Engineer: The target is a pentapeptide repeat-containing protein from Hyphomicrobiales: MNHRIQSRTHPTVNLRGAFIRHTDLSNADLRQADLSRVDASGAAFRNSDFQDALLSGTILRGADLTGARNLTAAQLAAAIIDEHTRLPNYIDRQTLTGKTGDTVGAGA

The starting antibody Fv, numbered sequentially along each chain: VH: QVQLVQSGAEVKKPGSSVKVSCKASGYTFSFYLINWVRQAPGQGLEWMGRIILINGNTDYNGKFKGRVTITADKSTSTAYMELSSLRSEDTAVYYCARLEFTYGRFEYWGQGTLVTVSS VL: DIVMTQTPLSLPVTPGEPASISCRSSKSLLSDMGVNLLYWYLQKPGQSPQLLIYQASNRASGVPDRFSGSGSGTDFTLKISRVEAEDVGVYYCAQLLELPYTFGGGTKVEIK

Co-folded model of the target and the binder:
């Protein structure tokens, strides 16, 4: 019992501003990761856990998010995707584009 | 204080293998990538490959035709590069480096490991 | 593989005078985020490479403002406005746009 200190030290990946084009990050623990402003064009994130990850300005053109867990439409709306980005089954691409008309970072 | 500290110099015979270690400190090892770069005497820098410590995946420069194997031990925060089937032209200083970051972040390089391949 | 061509190979300089090093890539280094993934390193005698300039034009932390980088696409330049004795060594450009990462052949800067 205890223990708040252990939960407060949960590991976080910080790749802010990194260039990880075509990098295979499948099956990764990305909870609370800072992926903001990352160029992840063509990268793979199959089955990775995105709970509370930051995706503001993240480039995901052609990226593979198949089976990604705990990824939300709000996180993806902050990112840049295109028609080649593979999304997990529980995210409807139309929800992303319909939210702000036709200018959210989804492939229009 | 991020540090990458490498194992000591080695002298090897042609046809043998060498395994260079790179111990990281001052940051969370498993959250980043480690690259290996070599430099033959009097020559430039050559990227050999990397390990993605987040999930353990690797990428290699095809020039080495599978002679390079990059591994890591997360419990000791140590990456390893093994080069097999050594030739005299593999005589070089071998560096580990943490690359791939921007926006004012520092890159970090190990001190280098001289590997001499001689008959 | 992206080929990085660096000129000159050797650059003797008089202290206090400017120096300029050119780097050309075989492919544009401009990324989807609109930044050039071109990096300049200095390797002082007996030392590991150290980052001077990231993304073509940004000085790394602790690098004096006499160093500046410029250029875009395939043509890049490193300038030292007033060379000091501590600036001797071999300068390398590198691209981190795609694997394998590749380096220029180096420019040896010496005091004459």

Analyst: All structures and outcomes here are computed predictions for the interface, not measurements.

Engineer: I'm thinking about heavy E100D/T102W. Worth it?

Analyst: Not for binding; no difference is expected. Heavy position 100 loses a marginal touch on the target's Phe19, while the bulky Trp102 rests against target Ala18. Heavy Phe101 gains a backbone hydrogen bond, but heavy Phe31 loses its packing, so the effects may cancel.

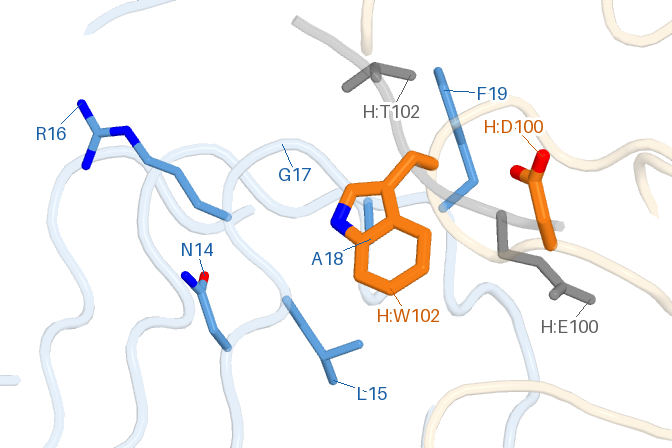
Heavy E100D/T102W near target Ala18 and Phe19, with old side chains gray, new ones orange and target residues blue. Each close-up shows one of several predicted models, with close polar atoms joined by dashes; the text goes by what most predictions agree on, which may be fewer bonds.

Engineer: Is binding lost with heavy I52V and light S31M?

Analyst: Yes, it's predicted to fall sharply. Heavy Ile52 lies against target Thr23, and light Ser31 against target Phe19. The variant has no reliable placement, so contacts can't explain the loss.

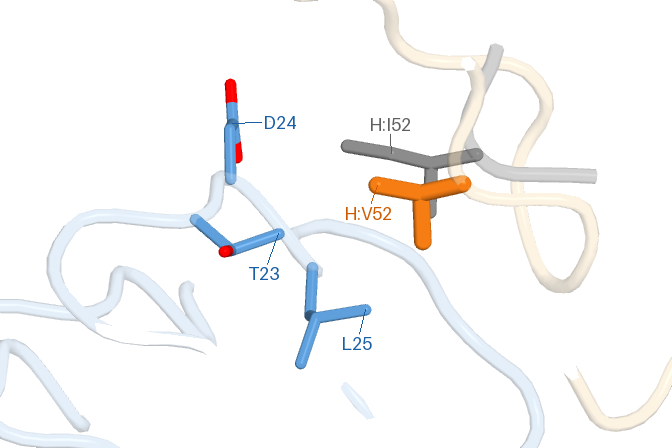
Heavy I52V beside target Thr23, Asp24 and Leu25.

Engineer: I need something at least as good as the incumbent. Does heavy I54L with light D32V clear that bar?

Analyst: No, it's predicted to fall short. Heavy Leu54 keeps target Val13 and trades Leu25 for Ala28. Light Val32 still meets target Ile59, but gives up the aspartate's salt bridges to Arg21 and Arg61 and hydrogen bond to Ser41, plausibly the greater cost.

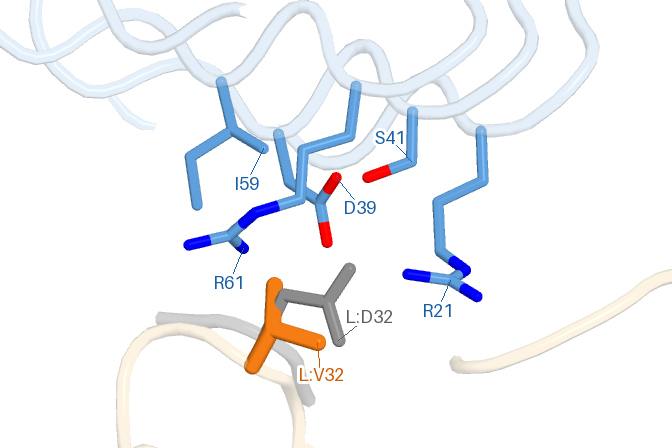
Light D32V among target Arg21, Ser41, Ile59 and Arg61.

Engineer: Would heavy T102K with light M33K be worthwhile?

Analyst: Not for binding, which is expected to stay level. Heavy position 102 only grazes the target either way. Light Lys33 adds hydrogen bonds to the backbone of target Gly17 and Arg37, but loses methionine's hydrophobic contact with Ile59.

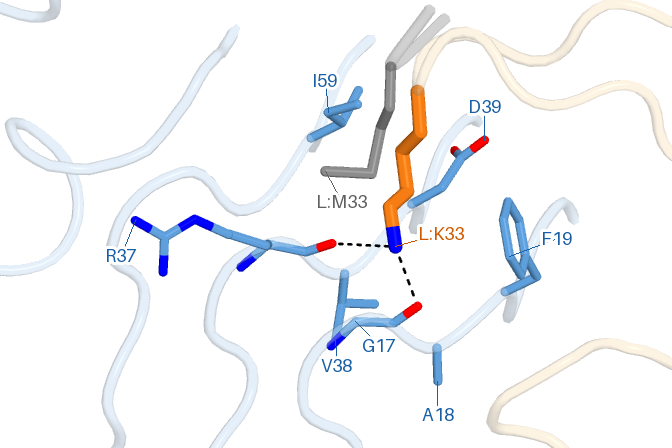
Light M33K near target Gly17, Phe19, Arg37 and Ile59.

Engineer: Does heavy I54M/R105E cost binding?

Analyst: Yes, a decline is predicted. Heavy Met54 keeps target Leu25 but loses Val13, perhaps fitting less snugly than branched isoleucine. Heavy position 105 has no lasting contact either way, though its charge reversal could matter indirectly.

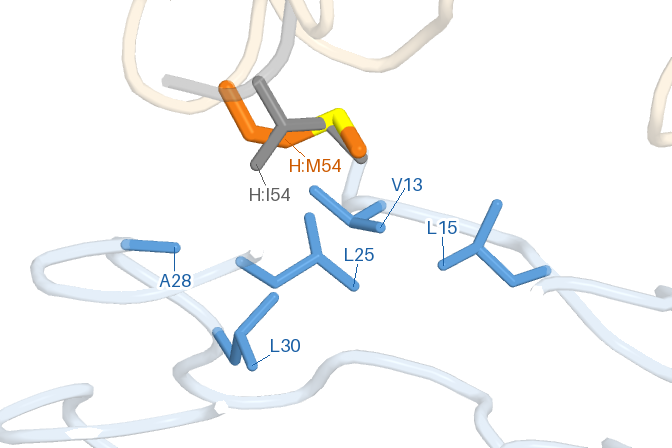
Heavy I54M near target Val13 and Leu25.

Engineer: Does light M33K/L97Y measure up to the incumbent?

Analyst: Yes, it's predicted to surpass it, and becomes the incumbent. Where light Leu97 only leans on target Arg21, tyrosine adds hydrogen bonds through both side chain and backbone. Light Lys33 again bonds to the target backbone, now keeping Ile59. Its earlier pairing was neutral, which points toward Tyr97 without isolating it.

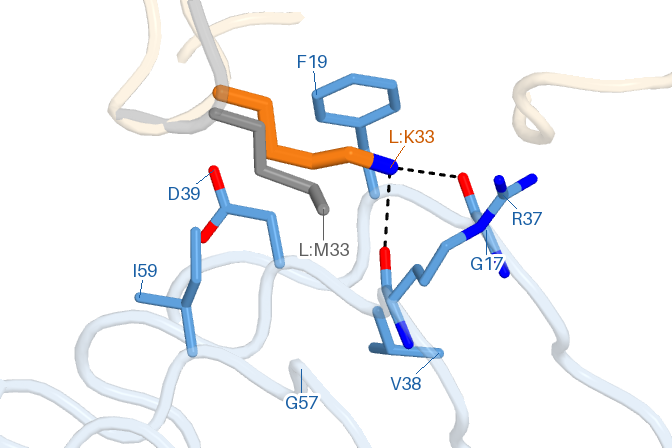
Light M33K beside target Gly17, Arg37, Asp39 and Ile59.

Engineer: Is heavy I54L with light E98D worth making?

Analyst: Not for binding; it's modelled as about equal. Unlike the glutamate, light Asp98 engages the target, with a salt bridge to Arg21 and a hydrogen bond to His22. Heavy Leu54 trades target Leu25 for His10, and heavy Asn55 also leaves Leu25, possibly offsetting those additions.

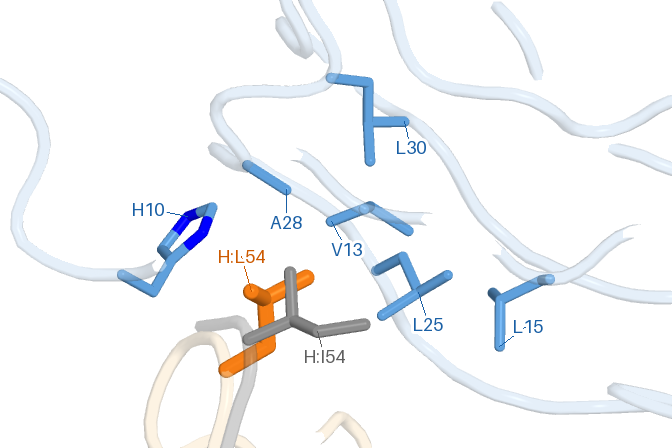
Heavy I54L near target His10, Val13 and Leu25.

Engineer: Do we lose binding with light S31K/D32T?

Analyst: Yes, heavily, by prediction, and where the variant sits is uncertain. Threonine can't keep light Asp32's salt bridge to target Arg61, and lysine replaces a small, barely engaged serine with a long, positive side chain. Either could be responsible.

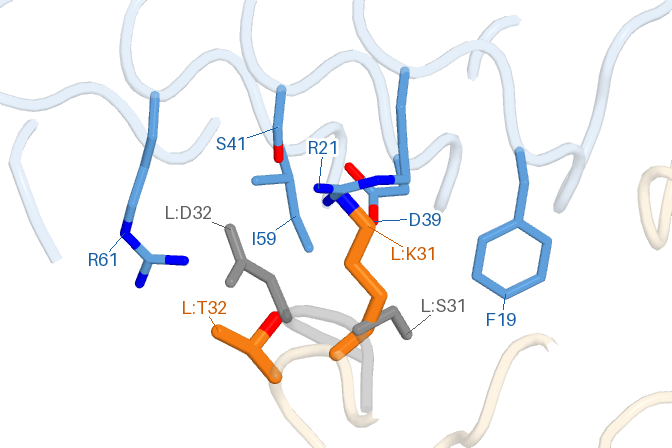
Light S31K/D32T laid onto the incumbent's pose, near target Phe19, Asp39 and Arg61.

Engineer: Is heavy I52L/N55Y at least as good as the incumbent?

Analyst: Yes, it's predicted to be better, and takes over. Heavy position 52 moves from target Thr23 to Leu25, a more hydrophobic partner. Heavy Tyr55 gives up asparagine's bonds to the backbone of target Asp24 and Ser26, but reaches His10 and the Asp29 backbone with new ones, still touching Ala28. Heavy Phe31 also gains target Leu25. The two changes share the credit.

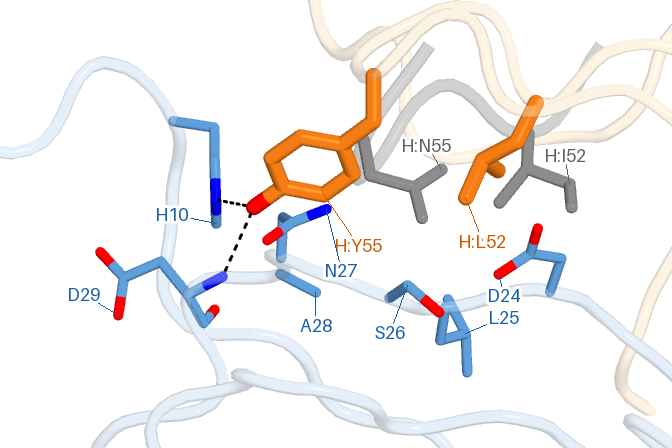
Heavy I52L/N55Y near target His10, Leu25, Ala28 and Asp29.

Engineer: What about heavy R50L with light D32S? Worth it?

Analyst: Probably not; a large drop is predicted. Heavy Arg50's hydrogen bond to the target's His22 backbone goes, as does light Asp32's salt bridge to target Arg61. The binder shifts, and heavy Ile54 and Tyr55 lose target His10.

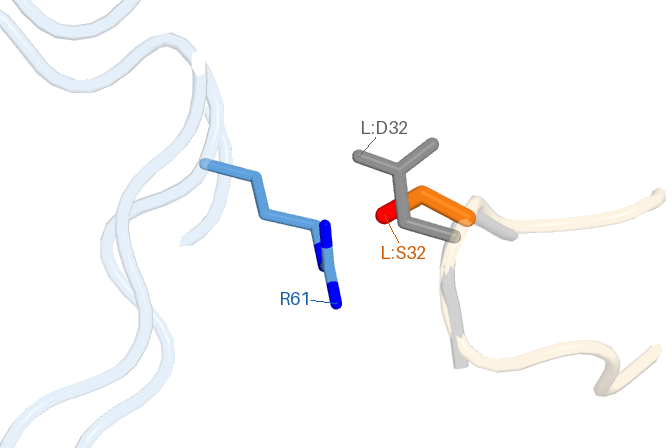
Light D32S near target Arg61, with the old binder laid onto the new pose.

Engineer: Does binding suffer with heavy F31Y/Y103F?

Analyst: Yes, a steep decline is expected, with no dependable pose. Heavy Phe31 sits against target Val13, Leu15 and Leu25, a greasy patch that may not welcome a hydroxyl. Heavy Tyr103 only brushes target Phe19, but its change can't be cleared.

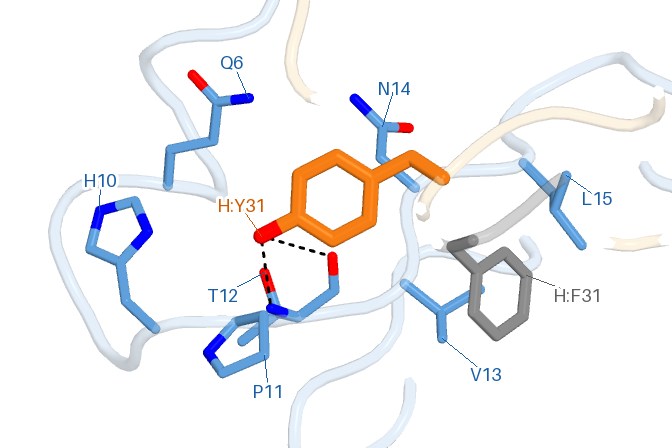
Heavy F31Y near target Val13 and Leu15.

Engineer: Does heavy R50S with light L37Y reach the incumbent's level?

Analyst: Yes, it's predicted to match it, so the incumbent stays. Heavy Ser50 loses the bond to target His22. Light Tyr37 keeps leucine's contact with target Phe19, adds Arg21 and hydrogen-bonds to Asp39, which may compensate.

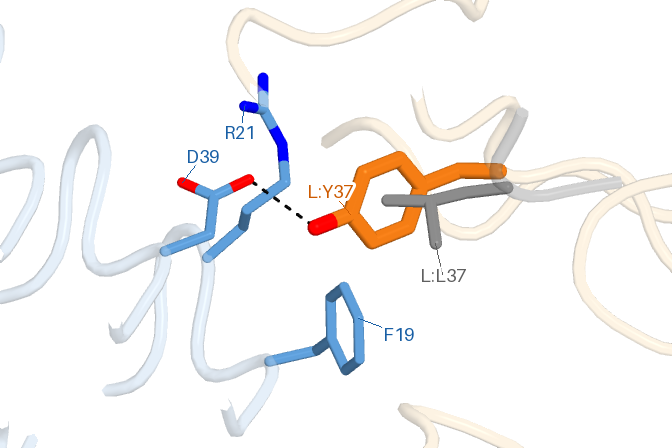
Light L37Y among target Phe19, Arg21 and Asp39.

Engineer: I'm considering heavy Y55H with light L37R. Worth trying?

Analyst: Probably not; predicted binding falls a long way, and no trustworthy placement emerges. Histidine may be too short to bridge target His10 and Asp29 as heavy Tyr55 does. Light Arg37 would replace a hydrophobic contact on target Phe19 with positive charge near Arg21.

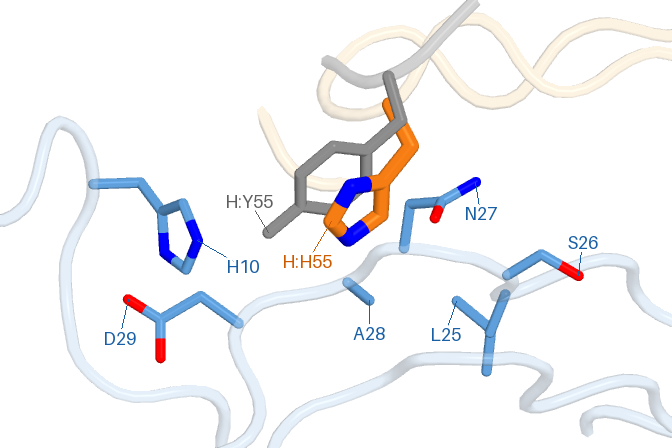
Heavy Y55H laid onto the incumbent's pose, near target His10, Ala28 and Asp29.

Engineer: Is binding lost with heavy F29Y and light D32G?

Analyst: Yes, the modelled loss is large. Heavy Tyr29 drops phenylalanine's contacts with target His10 and Pro11, and heavy Ile54 and Tyr55 lose His10 too. Light Gly32 has no side chain to pair with target Arg61 or cover Ile59. Both ends of the interface appear to loosen.

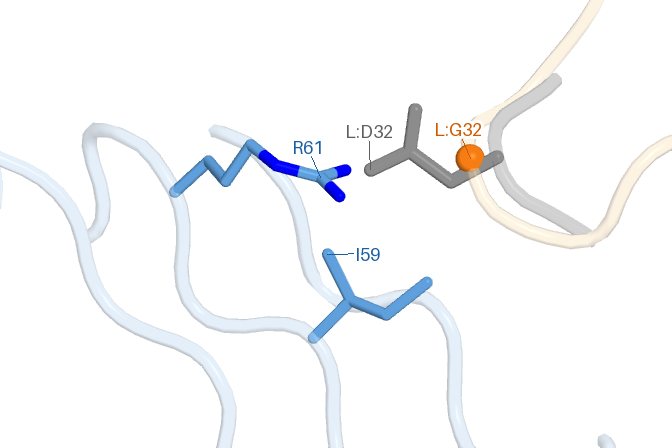
Light D32G near target Ile59 and Arg61.

Engineer: Does light K33Q/L99V hold up against the incumbent?

Analyst: No, it's predicted to fall far short. Light Gln33 keeps target Phe19 and the Arg37 backbone bond, but loses Gly17, Asp39 and Ile59, and lacks lysine's positive charge beside Asp39. Light Val99, shorter than leucine, hardly reaches target His22. Either may contribute.

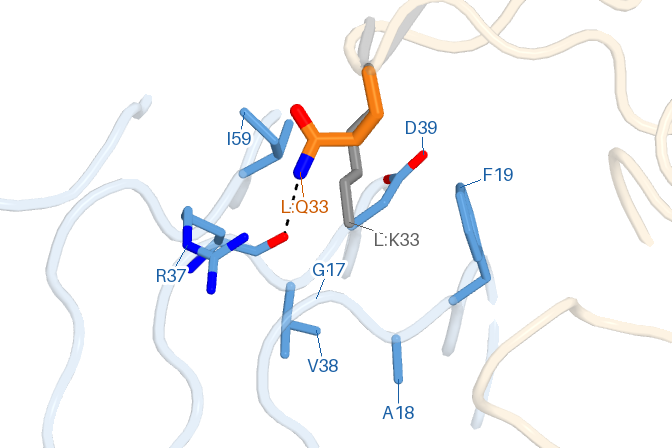
Light K33Q near target Gly17, Phe19, Arg37 and Asp39.

Engineer: Which design is best overall?

Analyst: The one carrying heavy I52L/N55Y and light M33K/L97Y, predicted to bind far better than the start, with a confidently modelled interface: VH: QVQLVQSGAEVKKPGSSVKVSCKASGYTFSFYLINWVRQAPGQGLEWMGRILLIYGNTDYNGKFKGRVTITADKSTSTAYMELSSLRSEDTAVYYCARLEFTYGRFEYWGQGTLVTVSS VL: DIVMTQTPLSLPVTPGEPASISCRSSKSLLSDKGVNLLYWYLQKPGQSPQLLIYQASNRASGVPDRFSGSGSGTDFTLKISRVEAEDVGVYYCAQLYELPYTFGGGTKVEIK

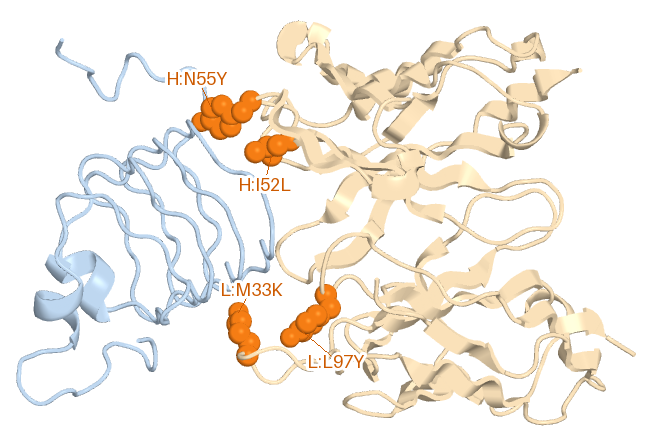
The final complex, target pale blue and binder pale orange, with side chains that differ from the start as orange spheres.

Engineer: So what does this target want from a binder?

Analyst: On the heavy chain, the predictions favor hydrophobic cover: Phe29 on target His10 and Pro11, Phe31 and Leu52 around target Leu25, and Phe101 on target Leu15 and Ile20. Heavy position 55 suits a long aromatic that hydrogen-bonds, like tyrosine.

On the light chain, they favor Asp32 pairing with target Arg61, Lys33 reaching the target backbone beside Asp39, Tyr97 against target Arg21, and Leu99 on target His22. Target Phe19 suits light Val35 and a leucine or tyrosine at light 37.

Above all, they argue against replacing light Asp32, since every design that does so fares worse. They also discourage long side chains at light 31, arginine at light 37, and hydroxyls on heavy Phe29 or Phe31. All these changes come in pairs, so individual blame remains an inference.